Biochemist: The target is a tetratricopeptide repeat protein from Planctomycetota, possibly just one domain of it: MPGASEARMTDTSKEHYLRGLALFGEQKHVEAIEEYRKALELEPDDADVLLALATAQMNAGLLDDAVTSGKRVVELDGDDPFGHTSLSMIYMRKGMIEEAEKEQATARMLSWKRELAQNPDAPPPSGAIDVVQ

The starting binder is a nanobody, numbered straight along its chain: EVQLVESGGGLVQAGGSLGLSCSASGLDFAIMRMGWYRQAPGKQREFVARIFSNGMTDYADTVKGRFTISRDNAKNTVYLQMNSLKPEDTAVYYCSSSRGSGPPYWGQGTLVTVSS

Predicted starting complex, target first:
């Protein structure tokens, strides 16, 4: 008898991502992780799915996995400050304070660069200059 | 065709509040990063806030604690609640939508004027 499992044999990366997001919204983080990984099997360099995966892994307490996923987000989209902010949060939860502070300083610097491009008179963030160098 | 339509702009006194909304069509809203930008007279467009598909948020430092972004995937709508408004918040506010490394989509903008 064909059933729901046969219908899912042809699921796209987007369909897996959408299911993962629904499960995440229900706080079913382990199940969300499974769907996000299936999406990434089909589209390995999807930074949006990787960010969602890292967040779900962090919320599930799978912190080593969350670091791996968060590093991949930064690798794919390193000029976006949010990847660094997310990785900083994961490091903080792991008790890796120095790594967390480094990532947060990078995020502040990238946010300032974005703001400076929009407003040339924007002052630099107070702590970020020393860390990025 | 993708359309982003902002509403809720208007004139408000300093210290007041205003809620913006942006209705989206022609895209898979639930997988999109949604955001708000603004452009004040004589300035370049600047980032205000964004909300990711999983509900995580990001704010410009100038609006943290005063503005709140939220989304309703069932209505294909993103919101910006603006509290404790200042005259420097006067701008045209634009809705944006993006996915991955692709170029963003933009709305037409809604004008917010904050009087002193």
């Amino acid at each position: 008898m064909p059933g729901a499992s046969e219908a899912r044999m042809t699921d796209t990366s987007k369909e897996h991502y959408l299911r993962g997001l629904a499960l995440f919204g229900e706080q079913k983080h382990v199940e969300a992780i499974e769907e996000y990984r299936k999406a990434l099997e089909l589209e390995p360099d999807d930074a949006d799915v990787l960010l969602a995966l890292a967040t779900a892994q962090m919320n599930a307490g799978l912190l080593d996995d969350a670091v791996t996923s968060g590093k991949r987000v930064v690798e794919l989209d390193g000029d976006d400050p949010f990847g660094h902010t997310s990785l900083s949060m994961i490091y903080m939860r792991k008790g890796m304070i120095e790594e967390a502070e480094k990532e947060q300083a990078t995020a502040r610097m990238l946010s300032w660069k974005r703001e400076l491009a929009q407003n040339p008179d924007a002052p630099p963030p107070s702590g970020a200059i020393d860390v990025v160098q | 065709e993708v359309q982003l339509v902002e509403s809720g702009g208007g004139l408000v006194q300093a210290g007041g509040s205003l809620g913006l909304s942006c209705s989206a069509s022609g895209l898979d809203f639930a997988i999109m990063r949604m955001g708000w930008y603004r452009q004040a007279p004589g300035k370049q467009r600047e980032f205000v806030a964004r909300i990711f598909s999983n509900g995580m948020t990001d704010y410009a430092d100038t609006v943290k604690g005063r503005f709140t972004i939220s989304r309703d995937n069932a209505k294909n709508t993103v919101y910006l609640q603006m509290n404790s408004l200042k005259p420097e918040d006067t701008a045209v506010y634009y809705c944006s939508s993006s996915r991955g490394s692709g170029p963003p989509y933009w709305g037409q903008g809604t004008l917010v004027t904050v009087s002193s």

How does it sit?

Structural biologist: It lies mostly against helices. CDR1 and CDR3 meet the target around Lys14, Tyr17 and Asp48, CDR2 covers a largely hydrophobic patch including Leu21, Phe24, Leu51 and Phe82, and the framework reaches Arg114 and Gln118. Every structure here, and every gain, loss or tie, is estimated by computation rather than measured.

Biochemist: What does Ser53→Val do in CDR2, where the serine rests against the target's Leu21?

Structural biologist: It brings a large predicted loss, and the model finds no reliable placement for the nanobody. Valine's branched side chain may be too bulky here.

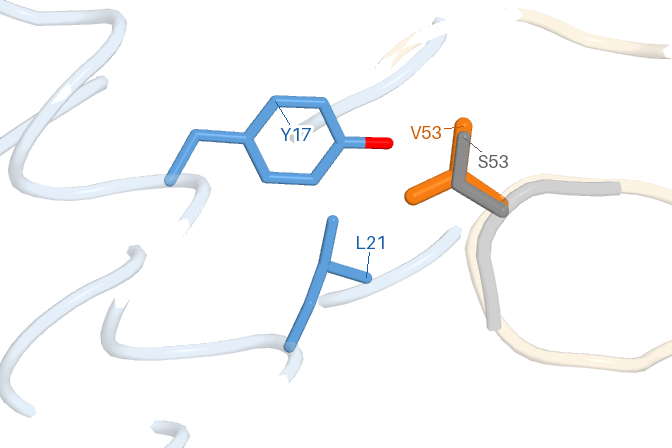
Ser53→Val overlaid on the parent pose near target Tyr17 and Leu21, with the old side chain gray, the new one orange and target residues blue. These views use one predicted model apiece and draw its polar contacts as dashes; only those that persist from model to model count as bonds in the text.

Biochemist: Its neighbor Asn54 touches the target's Phe24 and hydrogen-bonds to Thr55. What about Asn54→Phe?

Structural biologist: That is predicted to boost binding, and the variant becomes the parent sequence. The ring contacts target Phe24, Leu51, Ala52 and Thr55, while the binder's Met56 picks up target Met89. Covering this greasy patch probably outweighs the lost hydrogen bond.

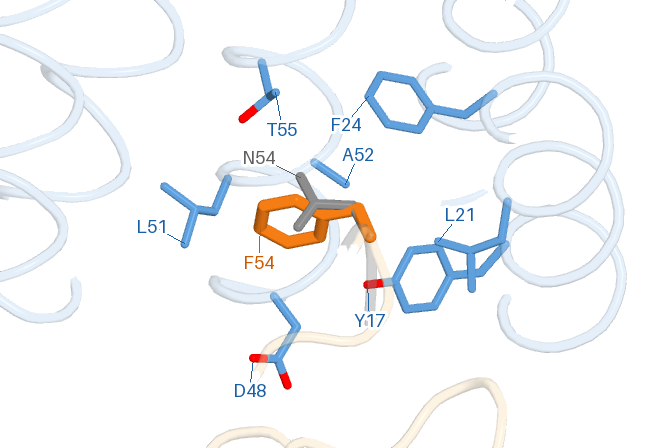
Asn54→Phe among target Phe24, Leu51, Ala52 and Thr55.

Biochemist: In CDR3, Arg99 leans on the target's Tyr17 and forms salt bridges with Asp46 and Asp48. How does Arg99→Tyr fare?

Structural biologist: It is less likely to bind, by the model. Tyrosine touches all three residues plus Lys14, and hydrogen-bonds to Asp46. The binder's Ser53 gains a hydrogen bond to target Tyr17, but its Asp28 loses a salt bridge to Lys14. In this setting, the new contacts apparently fail to repay the lost charge pairs.

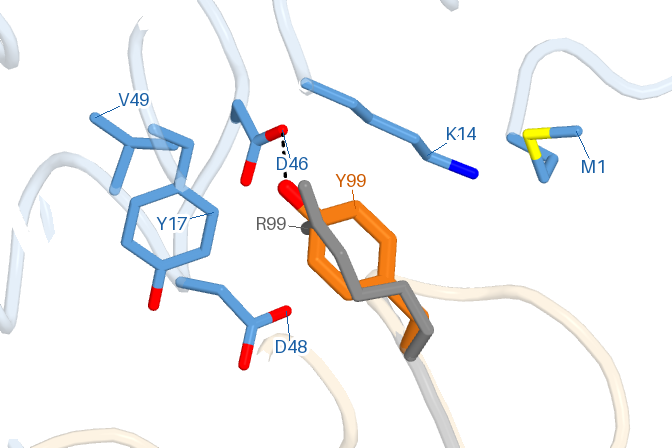
Arg99→Tyr with target Lys14, Tyr17, Asp46 and Asp48.

Biochemist: Arg50 in CDR2 pairs with the target's Asp80 but also sits near its positively charged Arg114. And Arg50→Phe?

Structural biologist: The predicted loss is large. The ring meets target Phe82, but the nanobody shifts: its Phe47 leaves target Arg114, and its Met56 leaves Thr55 and Phe82. The Asp80 salt bridge may hold the pose, making the nearby repulsion worth bearing.

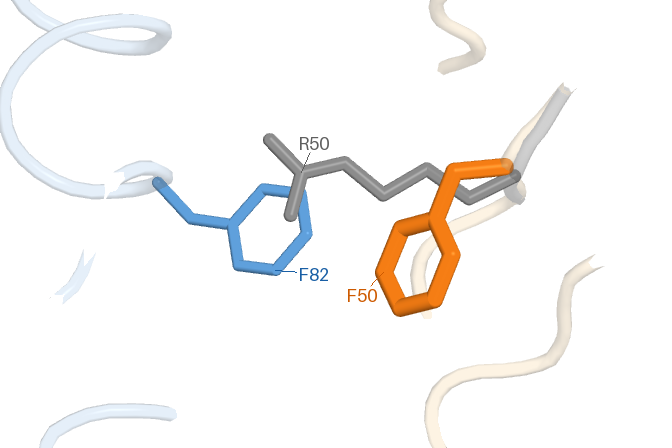
Arg50→Phe beside target Phe82, with the old binder overlaid on the new pose.

Biochemist: What if Arg99→Pro replaces the arginine that engages target Tyr17, Asp46 and Asp48?

Structural biologist: That is predicted to diminish binding sharply. Proline only grazes Asp48, and the binder's Gly100 loses its backbone hydrogen bond to that aspartate. Proline lacks the reach and may also distort the loop.

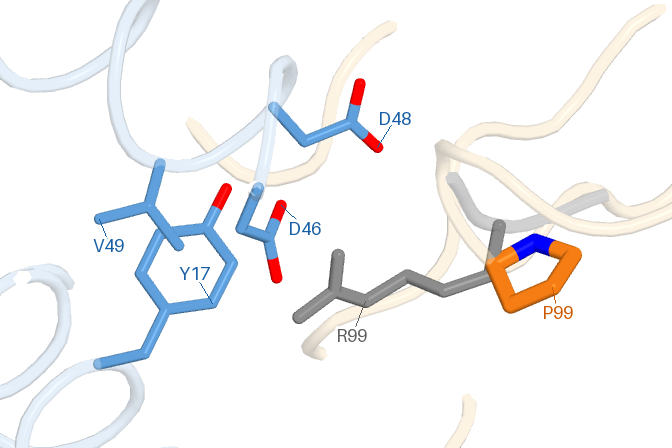
Arg99→Pro near target Tyr17, Asp46 and Asp48.

Biochemist: Take Arg33→Ser with Gly100→Glu. Arg33 in CDR1 lies against the target's Asp48 in a salt bridge, and Gly100's backbone bonds to the same residue.

Structural biologist: Together they give a large predicted loss, with no dependable pose. Removing a positive charge and adding a negative one beside an aspartate could both hurt, but their effects can't be separated.

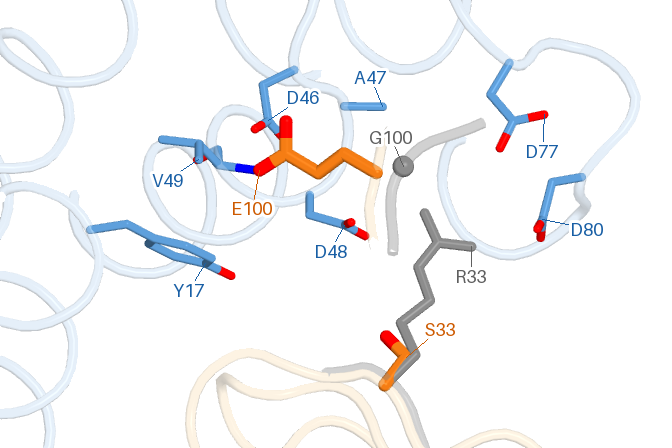
Arg33→Ser and Gly100→Glu overlaid on the parent pose near target Asp46, Asp48 and Asp80.

Biochemist: How about Phe52→Thr with Ser53→Ala? The binder's Phe52 contacts target Leu51 and Phe82, and Ser53 contacts Leu21.

Structural biologist: The pair gives a predicted gain and is carried into the parent sequence. Thr52 keeps only Phe82, and Ala53 stays on Leu21. The binder's Arg33 and Arg50 now also lie against Phe82, and its Phe54 reaches Leu21, though its Met56 lets go of Thr55 and Met89. Smaller side chains may let the neighbors settle closer, but neither edit can take the credit alone.

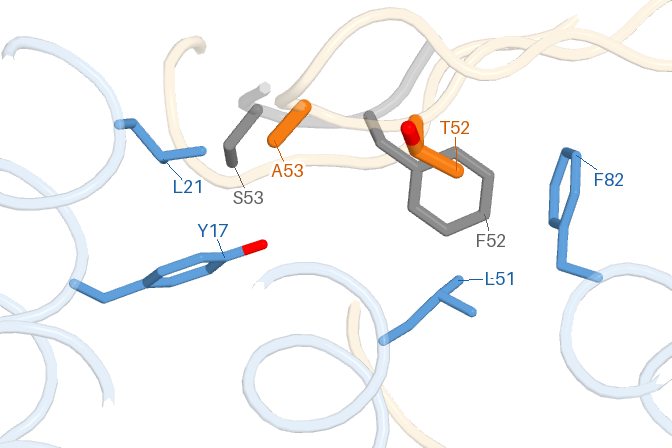
Phe52→Thr and Ser53→Ala with target Leu21, Leu51 and Phe82.

Biochemist: So Phe54 now touches target Leu21, Phe24, Leu51, Ala52 and Thr55. What happens with Phe54→Met?

Structural biologist: Predicted binding diminishes. Methionine keeps Phe24, Leu51 and Ala52 but misses Leu21 and Thr55. A slim, flexible chain probably covers the patch less well than a broad ring.

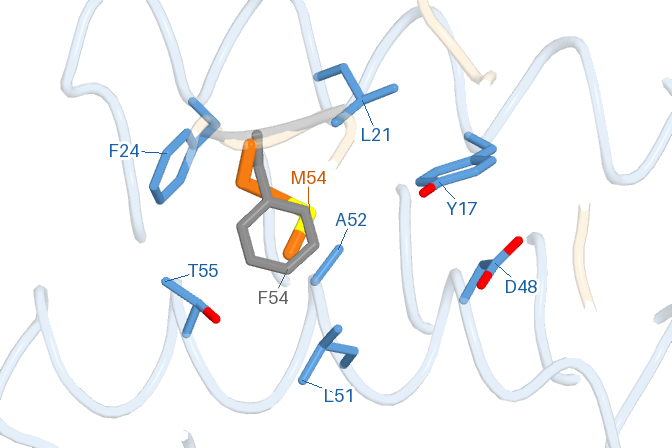
Phe54→Met among target Leu21, Phe24, Leu51, Ala52 and Thr55.

Biochemist: Arg99 still meets target Tyr17 and the two aspartates, Asp46 and Asp48. What does Arg99→Leu do?

Structural biologist: It gives a predicted loss. Leucine merely brushes Asp48, the pose moves, and the binder's Asp28 no longer rests on target Lys14. A purely hydrocarbon side chain presumably has little to offer these acids.

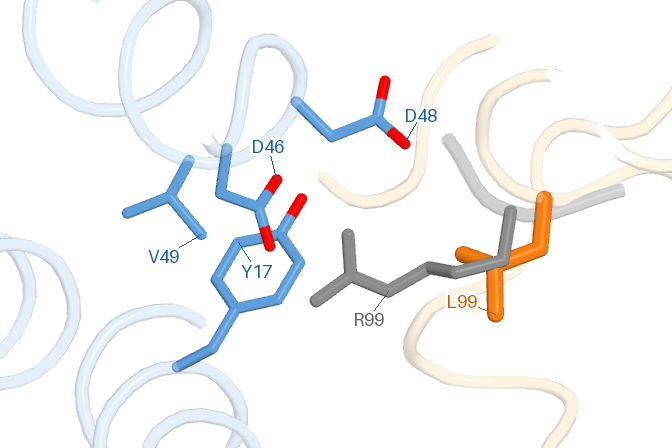
Arg99→Leu near target Tyr17, Asp46 and Asp48.

Biochemist: Consider Asp58→His with Arg99→Ser. Asp58 in CDR2 touches target Phe82 and hydrogen-bonds to Ser111, while Arg99 holds Tyr17, Asp46 and Asp48.

Structural biologist: By the model, this variant is far less likely to bind, and it has no convincing pose. Two separate polar attachments change at once, so either or both could be responsible.

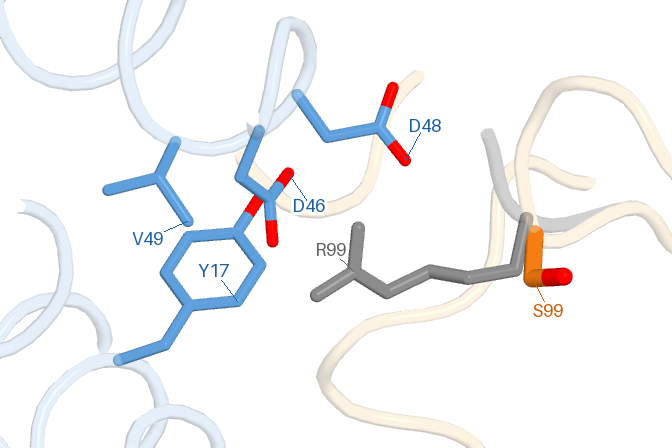
Arg99→Ser from the double variant, overlaid on the parent pose near target Tyr17, Asp46 and Asp48.

Biochemist: Phe54→Tyr adds a hydroxyl to the ring on the target's Leu21, Phe24 and Leu51 patch. What follows?

Structural biologist: A large predicted loss. Tyrosine touches the same residues as phenylalanine, so the contacts don't explain it. Perhaps the hydroxyl is crowded, or buried without a good partner.

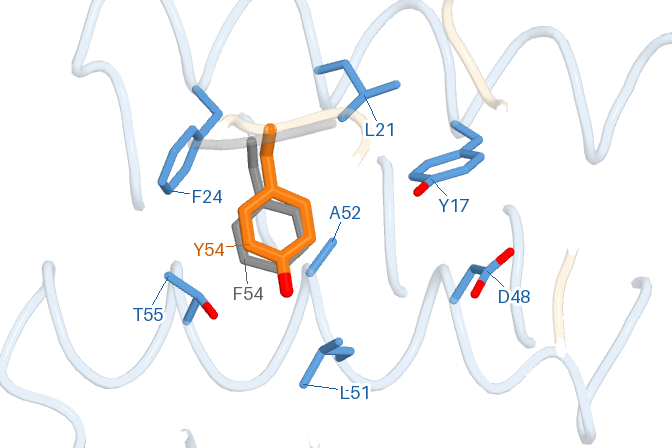
Phe54→Tyr among target Leu21, Phe24, Leu51, Ala52 and Thr55.

Biochemist: And Ala53→Val, where the alanine sits against target Leu21?

Structural biologist: It is predicted to diminish binding greatly. Valine still touches Leu21, so no lost contact accounts for it. Since valine also fares badly in place of serine, I infer there is room only for something small.

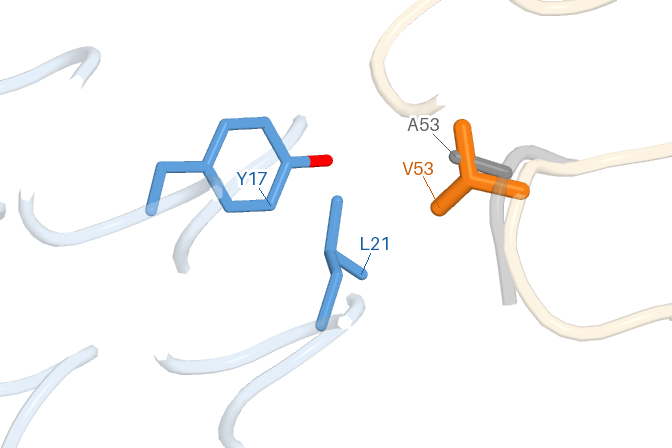
Ala53→Val beside target Tyr17 and Leu21.

Biochemist: Ile31 in CDR1 lies across target Lys14, Tyr17 and Leu18. What about Ile31→Thr?

Structural biologist: Predicted binding is essentially unchanged, and the parent sequence keeps isoleucine. Threonine retains Tyr17 and Leu18 but not Lys14, and the binder's Asp61 comes near the like-charged target Glu115. A smaller branched side chain seems to preserve enough of the packing.

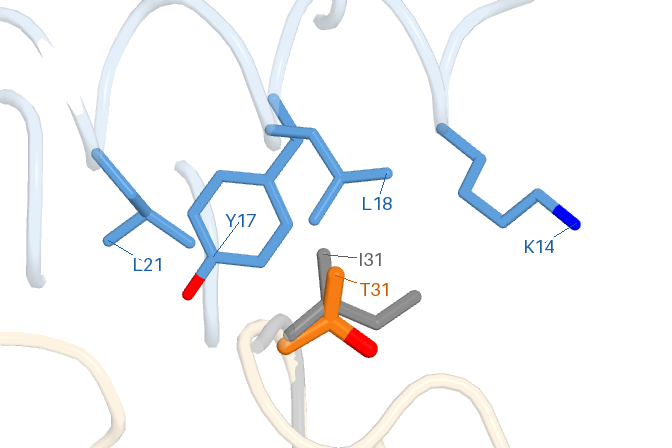
Ile31→Thr with target Lys14, Tyr17 and Leu18.

Biochemist: How does Arg33→Ile with Met56→Lys fare? Arg33 bridges target Asp48 and Asp80 and touches Phe82, while Met56 in CDR2 contacts Phe82 and Ser86.

Structural biologist: The predicted loss is large, and the model can't place the nanobody with confidence. Isoleucine cannot form those salt bridges, and lysine puts a charge beside a hydrophobic ring. Both are plausible causes, and neither is isolated.

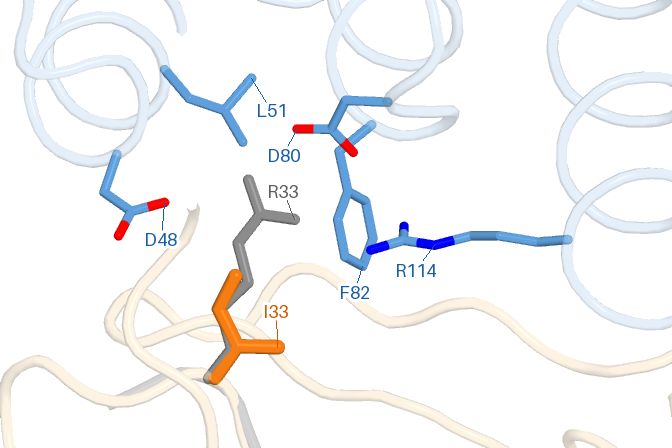
Arg33→Ile from the double variant, overlaid on the parent pose near target Asp48, Asp80 and Phe82.

Biochemist: What does Arg99→Ser do by itself, replacing the arginine on target Tyr17, Asp46 and Asp48?

Structural biologist: That variant is much less likely to bind, by the model. Serine makes no consistent contact with the target, probably because it is too short. This edit therefore suffices for a large predicted loss, leaving the effect of Asp58→His unknown.

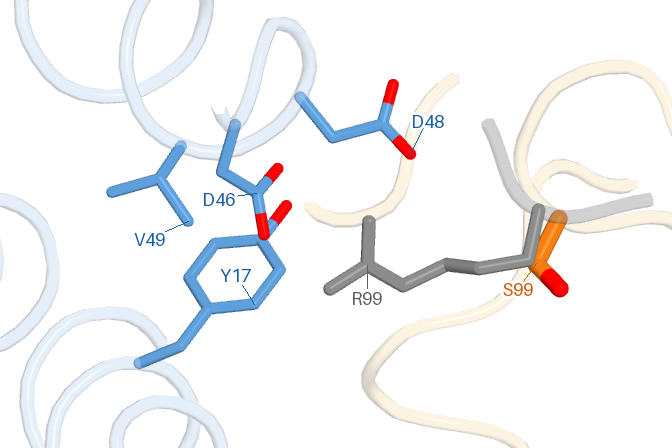
Arg99→Ser alone, near target Tyr17, Asp46 and Asp48.

Biochemist: And Arg99→Tyr in the current parent sequence, where arginine has those same target partners?

Structural biologist: This time it is predicted to boost binding, and it joins the parent sequence. Tyrosine lies against Tyr17, Asp46 and Asp48 and hydrogen-bonds to Asp46, although the binder's Asp28 loses both packing and salt bridge with target Lys14. The two backgrounds differ only by Phe52→Thr and Ser53→Ala, so that pair may seat the nanobody in a way that suits the ring. The contacts, similar both times, don't settle why.

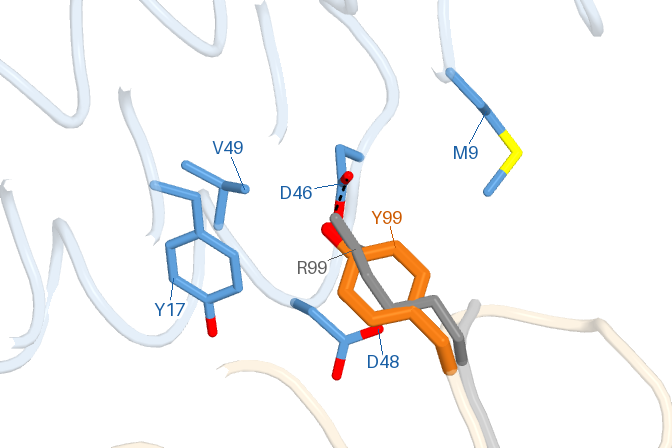
Arg99→Tyr in the Thr52 and Ala53 background, with target Tyr17, Asp46 and Asp48.

Biochemist: Which design is best overall?

Structural biologist: The one carrying Phe52→Thr, Ser53→Ala, Asn54→Phe and Arg99→Tyr. It shows a large predicted gain over the start, with a confidently modelled interface: EVQLVESGGGLVQAGGSLGLSCSASGLDFAIMRMGWYRQAPGKQREFVARITAFGMTDYADTVKGRFTISRDNAKNTVYLQMNSLKPEDTAVYYCSSSYGSGPPYWGQGTLVTVSS

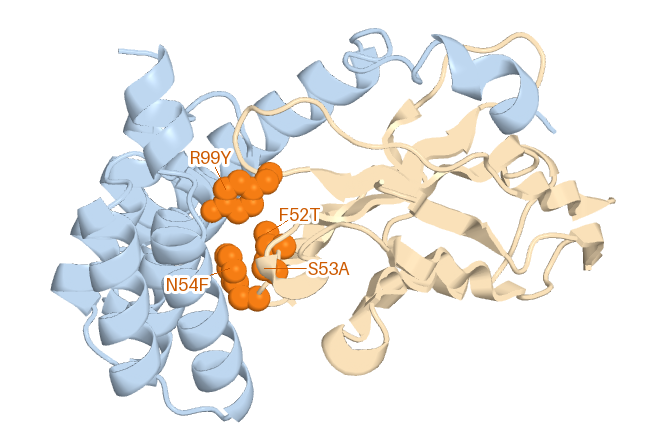
The whole final complex, with the target pale blue, the binder pale orange and the side chains that differ from the start as orange spheres.

Biochemist: So what does this target want from a binder?

Structural biologist: The predictions favor phenylalanine at binder position 54, covering the target's Leu21, Phe24 and Leu51 patch, with small residues beside it: Thr52 and Ala53, taken as a pair. Position 99 seems to need a long side chain with a polar tip that reaches target Tyr17 and Asp46. Tyrosine is preferred alongside Thr52 and Ala53, and arginine without them.

They also favor keeping the binder's Arg50 on target Asp80. Its Arg33 on Asp48 and Asp80, Gly100 on Asp48, and Met56 and Asp58 around Phe82 look worth keeping too, though each is changed only in a double variant. Position 31 accepts isoleucine or threonine. The predictions argue against valine at 53, methionine or tyrosine at 54, phenylalanine at 50, and proline, leucine or serine at 99.